Mutating an antibody against a 4Fe-4S ferredoxin-type domain-containing protein

Target sequence: MPKKRYKIEYDPQACIGAGPCAAVSPEQWYLDEQRKAHAKGGIKNKATGHEILECDEAELDEHMNAAVSCPVQVIKIFDQETGKQLV

Starting Fv, numbered sequentially along each chain: VH: EVQLQQSGPELEKPGASVKISCMASGYTFTNAFMNWVKQSNGKSLEWIGNIYAFNSIPRYNQKFKDKATLTVDKSSSTAYMQLKSLTSEDSAVYYCARMDVSEGYYGVLDYWGQGTSVTVSS VL: DIVMTQSPATLSVTPGDRVSLSCRASQSVKKKFHWYQQKSHESPRLLIKYASESVIPSRFSGSGSGSDFTLSINSVEPEDVGVYYCQNVRGLIFTFGSGTKLEIK

Co-folded model of the target and the binder:
């Protein structure tokens, strides 16, 4: 199956528990019991400790909104076709 | 009451720079993005970019990334847009427009400044 | 990348008419679609958000979804003269339609 176009990388250790990324994009993001944000379906990368998710264009705007609305820059999004970092 | 008060009209020579201000009141400045919009020929609207007042990080329409610089001063609740290397094509009315952070996904521009006219002489 | 096509460019009406203004997006924008009114010598004013939610109860209503949207005025008044713009956001890029000028015959 083709690889999805966009990669979301999130550092949960940098999360401050404020929650705006979950609040502004609740269909894709949630808070756990320790008030740490997570993207639904994210998978932990053992080498970095970061959570990784891939998505298509249909979900991209919700992830981009979460990234730019977060007070700290802990969510990064890459276009895997161009190699560009979008946020 | 939310108000966005922009600086007055500008008349400049080609090649100069201008800095337009947008002073916000009536809401928590850091809870919103400030957007900038160019209106050409009294009708055509183009989004220039926005800046999140909390973290001061701007984003630009690719068309304007080499023309405009967006900044904020949190202490005065004021957003700024600097336009550089002015040409006659930059003659327009420029608006600031607020987007509450909760509206970031939908892109709602709920309050607008009164506009700042920029005229670049030929 | 979104192209917003507004029609008609100018709409000449008589007070009391029911009118509809159209805006088409080149791709689906779901409900990330809003309408603004700009009267002569004024800044734009938000009229409808989320395709159909009126900001102030009024003679204006919005409808549509996906890519085809309509602004309706159920009984035009002389104070409704102005230019009406549609706007969306996709990929965090904001796009405006070219506007429909509403005028009284």
């Amino acid at each position: 199956m083709p690889k999805k176009r966009y990669k979301i990388e999130y550092d949960p250790q940098a999360c401050i528990g404020a929650g705006p990324c979950a609040a502004v994009s609740p269909e894709q993001w949630y808070l756990d019991e320790q008030r740490k944000a997570h993207a639904k379906g994210g998978i932990k990368n053992k080498a970095t400790g970061h959570e990784i998710l891939e998505c298509d264009e249909a979900e991209l705007d919700e992830h981009m909104n979460a990234a730019v609305s977060c007070p700290v820059q802990v969510i990064k999004i890459f276009d895997q076709e161009t190699g560009k970092q979008l946020v | 009451e939310v108000q966005l008060q922009q600086s007055g009209p500008e008349l400049e020579k080609p090649g100069a720079s201008v800095k337009i201000s947008c002073m916000a009141s009536g809401y928590t400045f850091t809870n919103a993005f400030m957007n900038w919009v160019k209106q050409s020929n009294g009708k055509s609207l183009e989004w220039i970019g926005n800046i999140y007042a909390f973290n001061s990080i701007p984003r630009y329409n690719q068309k304007f990334k080499d023309k405009a610089t967006l900044t904020v001063d949190k202490s005065s609740s004021t957003a700024y847009m600097q336009l550089k290397s002015l040409t006659s094509e930059d003659s327009a009315v420029y608006y600031c427009a607020r987007m509450d952070v909760s509206e970031g996904y939908y892109g709602v521009l709920d309050y607008w400044g009164q506009g700042t006219s920029v005229t670049v002489s030929s | 990348d979104i192209v917003m096509t507004q029609s008609p460019a100018t709409l000449s009406v008589t007070p009391g008419d029911r009118v509809s203004l159209s805006c088409r997006a080149s791709q689906s924008v779901k409900k990330k679609f809003h309408w603004y009114q700009q009267k002569s010598h004024e800044s734009p004013r938000l009229l409808i958000k989320y395709a159909s939610e009126s900001v102030i109860p009024s003679r204006f209503s919005g409808s549509g979804s996906g890519s085809d949207f309509t602004l309706s005025i159920n009984s035009v008044e002389p104070e409704d003269v102005g230019v009406y713009y549609c706007q969306n956001v996709r990929g965090l890029i904001f796009t405006f339609g070219s506007g429909t000028k509403l005028e009284i015959k």

All structures here are predicted, and every binding outcome is computed from them rather than measured.

1. VH Phe33 rests against target Val68, and VH Ile57 against target Gln73. Is VH F33H/I57V predicted to improve or worsen binding? Neither; it looks neutral, and the starting Fv remains the working design. In a shifted pose, His33 hydrogen-bonds to the Val68 backbone and Val57 only grazes Gln73. VL Lys32 gains a salt bridge to target Glu62, while VH Tyr105 loses several contacts. Gains and losses may cancel.

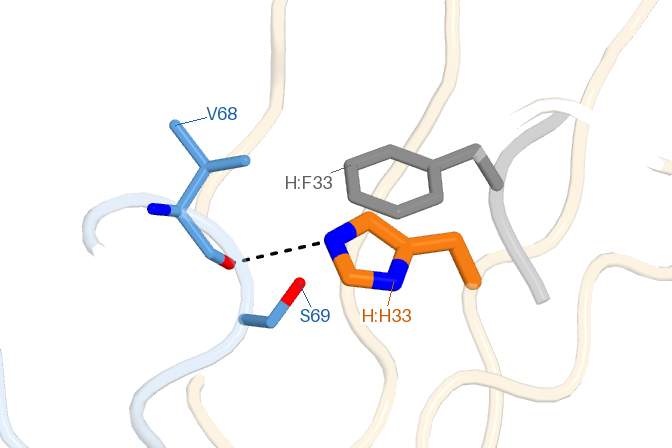
VH F33H beside target Val68 and Ser69, with the old side chain gray, the new one orange and target residues blue. Throughout, dashed lines are the polar contacts of just the one model drawn; only those that persist from model to model count as bonds in the text.

2. VH Tyr52, in CDR-H2, lies against target Ser69. Does VH Y52N leave predicted binding intact? No, it impairs it severely, and the mutation is dropped. No reliable complex emerges. Asparagine probably cannot replace the broad packing surface of the ring.

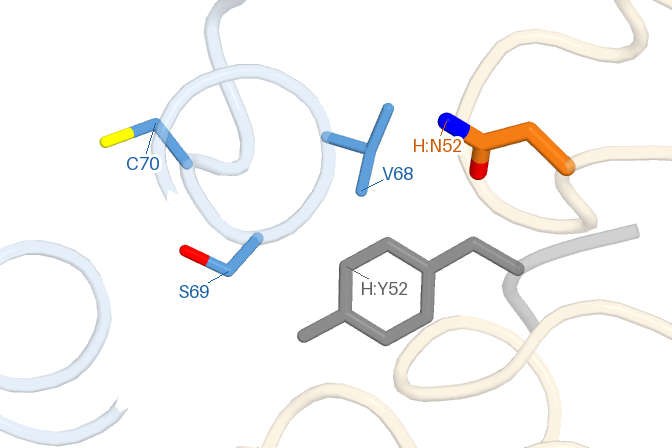
VH Y52N near target Val68, Ser69 and Cys70.

3. VH Phe54 touches target Pro71. VH Tyr105 contacts target Asp61, Glu62 and Asn65, and the VL Gly91 backbone hydrogen-bonds to Asp61. Does VH F54Y/Y105I with VL G91P raise, lower or preserve predicted binding? It preserves it, and the working design stands. The pose shifts: Tyr54 stays on Pro71, Ile105 trades Glu62 for target Met64 and Val68, and CDR-H2 gains backbone partners for hydrogen bonding. Pro91, which has no amide hydrogen, loses the bond to Asp61, and VL Arg90 loses its salt bridge to target Glu57. These changes seem to balance.

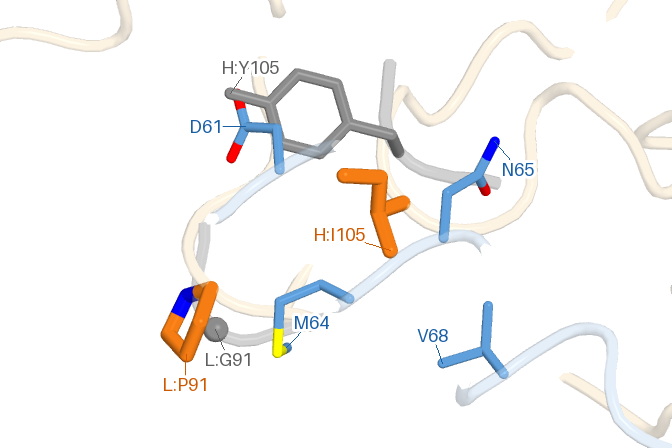
VH Y105I and VL G91P near target Asp61, Met64, Asn65 and Val68, with the old binder overlaid on the new pose.

4. VH Phe33 sits on target Val68, and VL Arg90 pairs with target Glu57. Does VH F33Y with VL R90L give better predicted affinity than the working design has? No, far poorer, so neither is kept. The mutant has no dependable docked position. Leucine cannot form the salt bridge, and the added hydroxyl may crowd Val68, but the two effects cannot be separated.

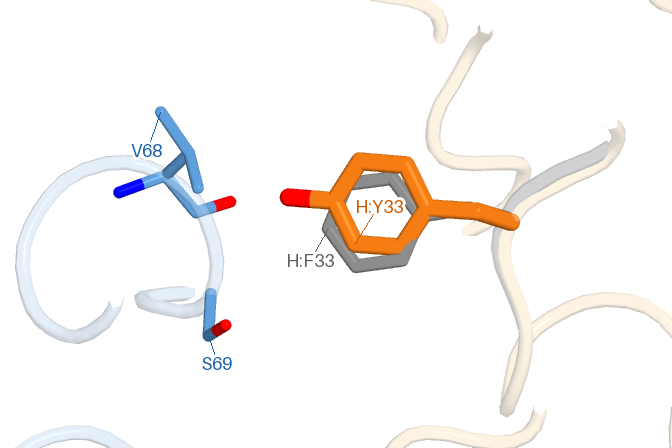
VH F33Y overlaid on the working design's pose, near target Val68 and Ser69.

5. VH Gly104, in CDR-H3, just brushes target Asn65, while VL Arg90 bridges to target Glu57. Is VH G104L with VL R90E a predicted gain in affinity? No, it reduces affinity sharply and is discarded. The binding mode becomes uncertain. Glu90 would put a negative charge beside Glu57, and leucine may not fit where glycine did; either could be responsible.

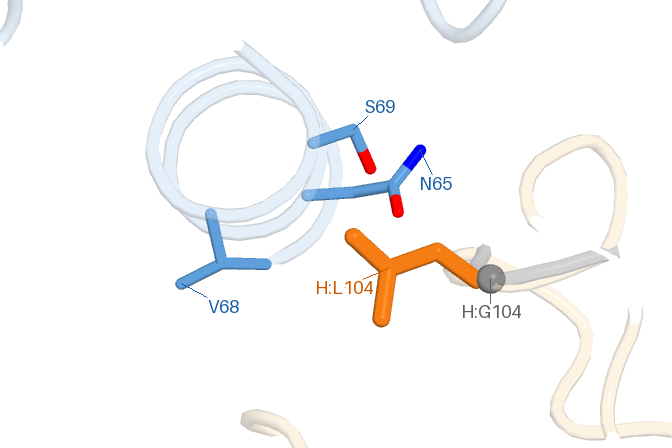
VH G104L overlaid on the working design's pose, near target Asn65, Val68 and Ser69.

6. VH Phe33 contacts target Val68, while VL Arg90 and Gly91 engage target Glu57 and Asp61, respectively. Is VH F33L with VL R90I/G91E expected to improve or worsen binding? It worsens it greatly, and the working design is unchanged. No credible complex forms. Removing a positive charge and adding a negative one probably suits this acidic helix poorly. All three mutants lacking Arg90 fare badly, although each carries other mutations.

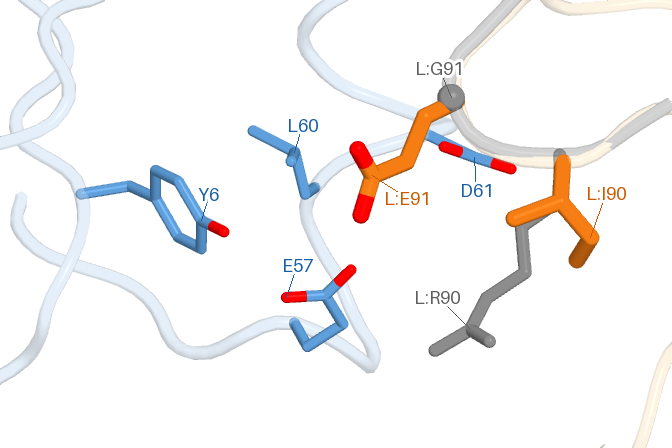
VL R90I/G91E overlaid on the working design's pose, near target Glu57, Leu60 and Asp61.

7. VL Gly91, in CDR-L3, offers only a backbone hydrogen bond to target Asp61. Does VL G91L leave predicted binding intact? Yes, and it improves it greatly, making this the working design. Leu91 keeps the bond and nestles against target Leu60, Asp61 and Met64, probably covering a hydrophobic patch that glycine left open. Elsewhere, VH Tyr52 and Asn55 gain hydrogen bonds to the backbones of target Ser69 and Pro71, and VH Phe33 reaches Ser69, while VH Tyr105 gives up several contacts.

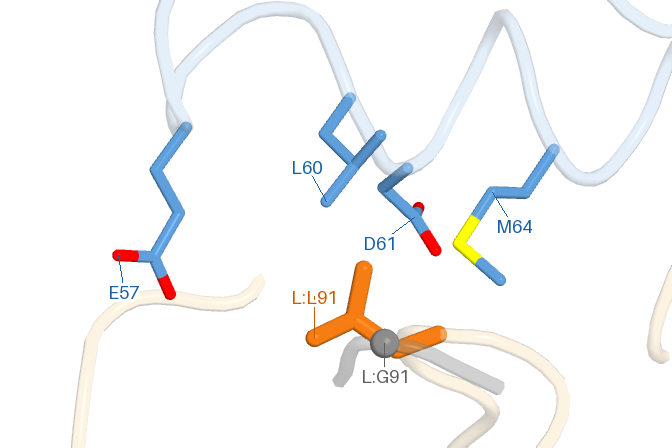
VL G91L with target Glu57, Leu60, Asp61 and Met64.

8. In CDR-H3, VH Glu103 has no lasting target contact, and VH Tyr106 lies against target Val24, Asn65 and Val68. Does VH E103R/Y106F raise, lower or preserve predicted binding? It raises it, and both mutations are carried forward. Phe106 touches the same residues and Arg103 finds no stable partner, so contacts do not explain the gain. The charge reversal may suit the acidic surface, or a ring without a hydroxyl may sit better between the valines.

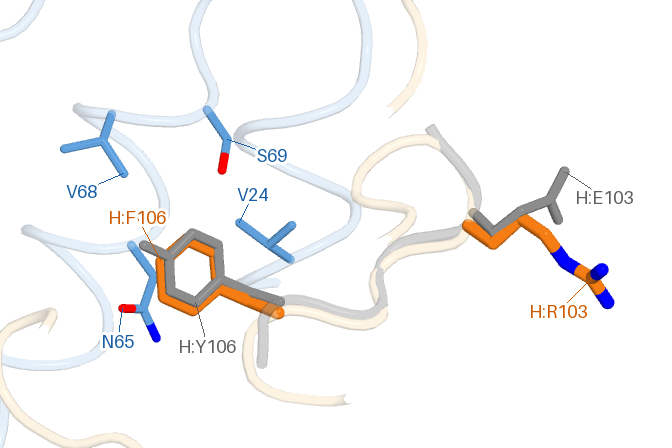
VH E103R/Y106F with target Val24, Asn65, Val68 and Ser69.

9. VH Ser56, in CDR-H2, makes no consistent contact with the target. Does VH S56G give better predicted affinity than the working design has? No, about equal affinity, and it is not adopted. Gly56 also stays clear of the target, so this side chain probably contributes little.

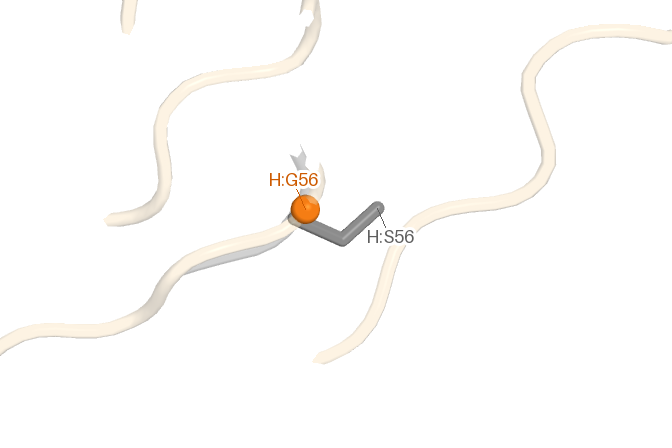
VH S56G, with no target residue close enough to be drawn.

10. VH Phe54 rests on target Pro71, VH Val101 now touches target Val24, and VL Phe33 has no regular target contact. Is VH F54I/V101I with VL F33L a predicted gain in affinity? Yes, affinity improves, and all three join the working design. Ile54 stays on Pro71, Ile101 spans target Val24 and Ser69, and Leu33 remains off the interface. The extra carbon at 101 may fill space between the two target helices, but no single mutation can be credited.

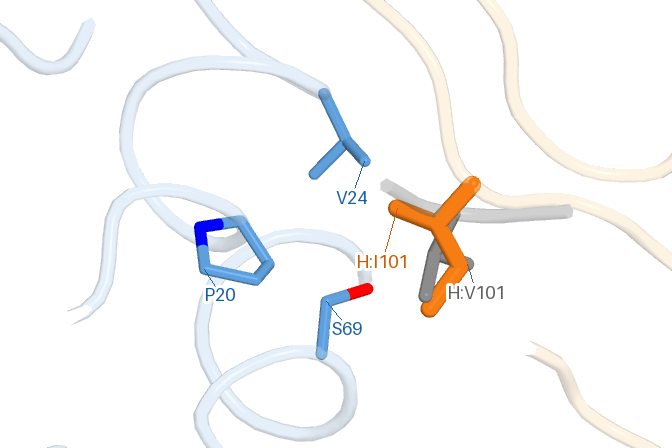
VH V101I with target Pro20, Val24 and Ser69.

11. VH Arg103 now skims target Ala23 and Pro26, VH Phe106 contacts target Asn65 and Val68, and VL Leu91 covers target Leu60, Asp61 and Met64. Is VH R103E/F106Y with VL L91G predicted to improve or worsen binding? It worsens it, so these reversions are rejected. Glu103 falls out of contact, Tyr106 adds target Val24, and Gly91 retains only its backbone bond. Lost leucine packing probably contributes, given the effect of G91L alone.

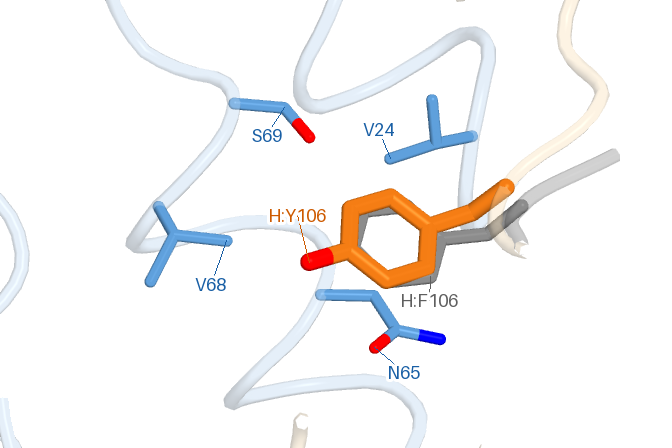
VH F106Y with target Val24, Asn65, Val68 and Ser69.

12. VH Arg59 leans on target Val68, VH Ile101 on target Val24 and Ser69, and VL Leu91 on target Leu60, Asp61 and Met64. Does VH R59Y/I101M with VL L91Y leave predicted binding intact? No, it impairs it severely, and none is retained. Tyr59 keeps Val68 and adds a hydrogen bond to target Gln73, Met101 loses Val24, and Tyr91 keeps leucine's partners. These contacts hardly explain so large a drop; tighter crowding or the lost positive charge may matter.

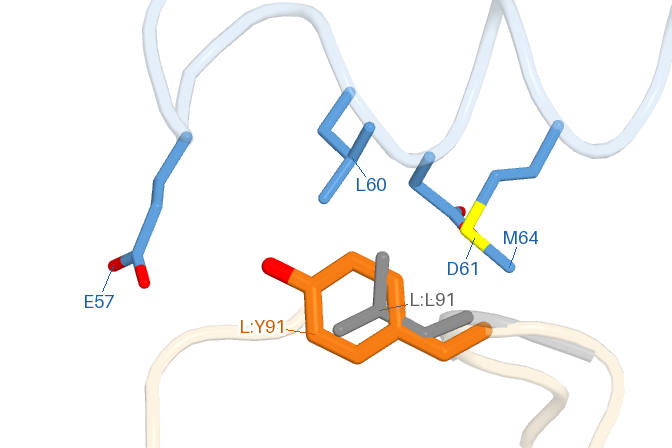
VL L91Y with target Glu57, Leu60, Asp61 and Met64.

13. VH Phe106 lies on target Asn65 and Val68, and VL Lys32, in CDR-L1, forms salt bridges with target Asp61 and Glu62. Does VH F106I with VL K32Q raise, lower or preserve predicted binding? It lowers it greatly, and the working design stays. Ile106 holds only Asn65, uncharged Gln32 loses both salt bridges, and VH Ile101 slips off target Val24. Lost charge pairing and reduced packing could both contribute.

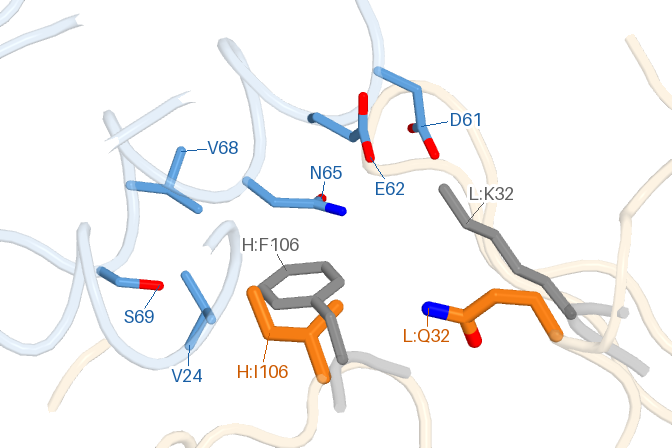
VH F106I and VL K32Q with target Val24, Asp61, Glu62, Asn65 and Val68.

14. VH Ile101 touches target Val24 and Ser69. Does VH I101L give better predicted affinity than the working design has? No, about equal affinity, so isoleucine stays. Leu101 keeps Ser69 but not Val24, suggesting that this Val24 contact is dispensable and that its loss alone does not explain the drops in mutants 12 and 13.

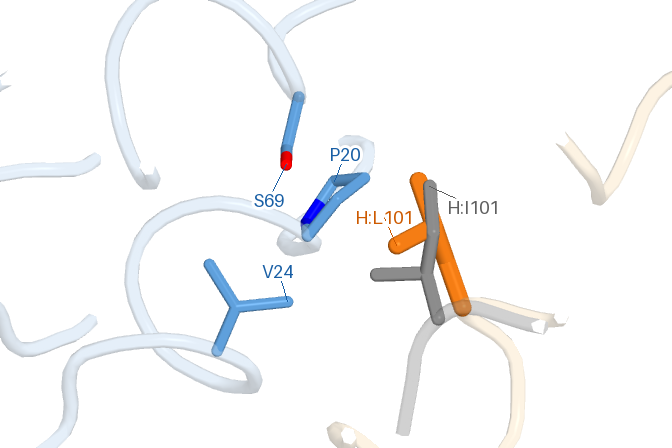
VH I101L with target Pro20, Val24 and Ser69.

15. VH Ile54 contacts target Pro71, and VH Phe106 contacts target Asn65 and Val68. Is VH I54F/F106L a predicted gain in affinity? No, it reduces affinity and is set aside. Phe54 still meets Pro71, Leu106 exchanges Val68 for target Val24, and VH Tyr52 loses its hydrogen bond to the target Ser69 backbone. Both aliphatic replacements at 106 miss Val68, which suggests a ring fits better, though neither is tested alone.

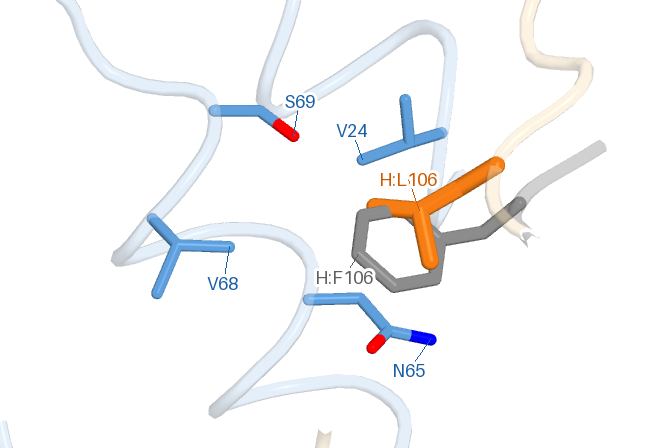
VH F106L with target Val24, Asn65, Val68 and Ser69.

The best design overall is mutant 10, carrying VH F54I/V101I/E103R/Y106F and VL F33L/G91L. It has a confidently modelled interface and is predicted to bind far better than the starting Fv.

Final sequence: VH: EVQLQQSGPELEKPGASVKISCMASGYTFTNAFMNWVKQSNGKSLEWIGNIYAINSIPRYNQKFKDKATLTVDKSSSTAYMQLKSLTSEDSAVYYCARMDISRGYFGVLDYWGQGTSVTVSS VL: DIVMTQSPATLSVTPGDRVSLSCRASQSVKKKLHWYQQKSHESPRLLIKYASESVIPSRFSGSGSGSDFTLSINSVEPEDVGVYYCQNVRLLIFTFGSGTKLEIK

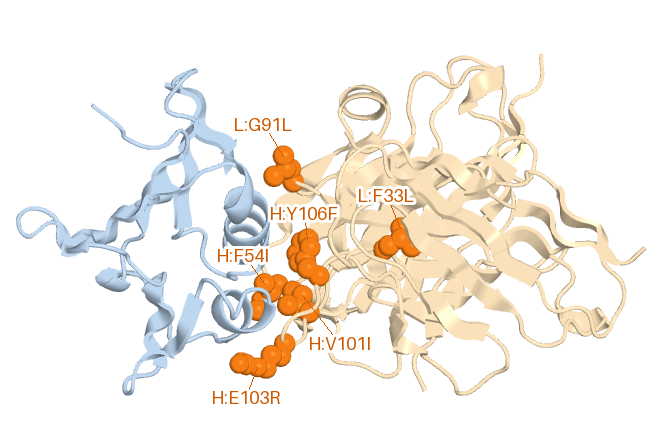
The whole final complex, with the target pale blue, the binder pale orange and side chains that differ from the start as orange spheres.

The predictions favor a binder that matches both the acidic and the hydrophobic parts of the target helix running from Glu57 to Ser69. That means positive side chains at VL 90, facing Glu57, and VL 32, facing Asp61 and Glu62. It also means leucine at VL 91, the clearest single gain, covering Leu60 and Met64 while its backbone bonds to Asp61.

Around target Val68 and Ser69, the models favor rings at VH 33, 52 and 106, supported by VL Leu92 and VH Arg59, with isoleucine or leucine at VH 101. VH Ile54 and Asn55 hold target Pro71, and the VH Gly104 backbone bonds to that of target Ala23.

The predictions argue most directly against shrinking VH Tyr52 to asparagine or leaving VL 91 as glycine. With less certainty, because these mutations come in combinations, they also disfavor removing positive charge or adding acids opposite the acidic helix, replacing the ring at VH 106 with an aliphatic chain, and putting bulkier residues at VH 104 or in place of VL Leu91.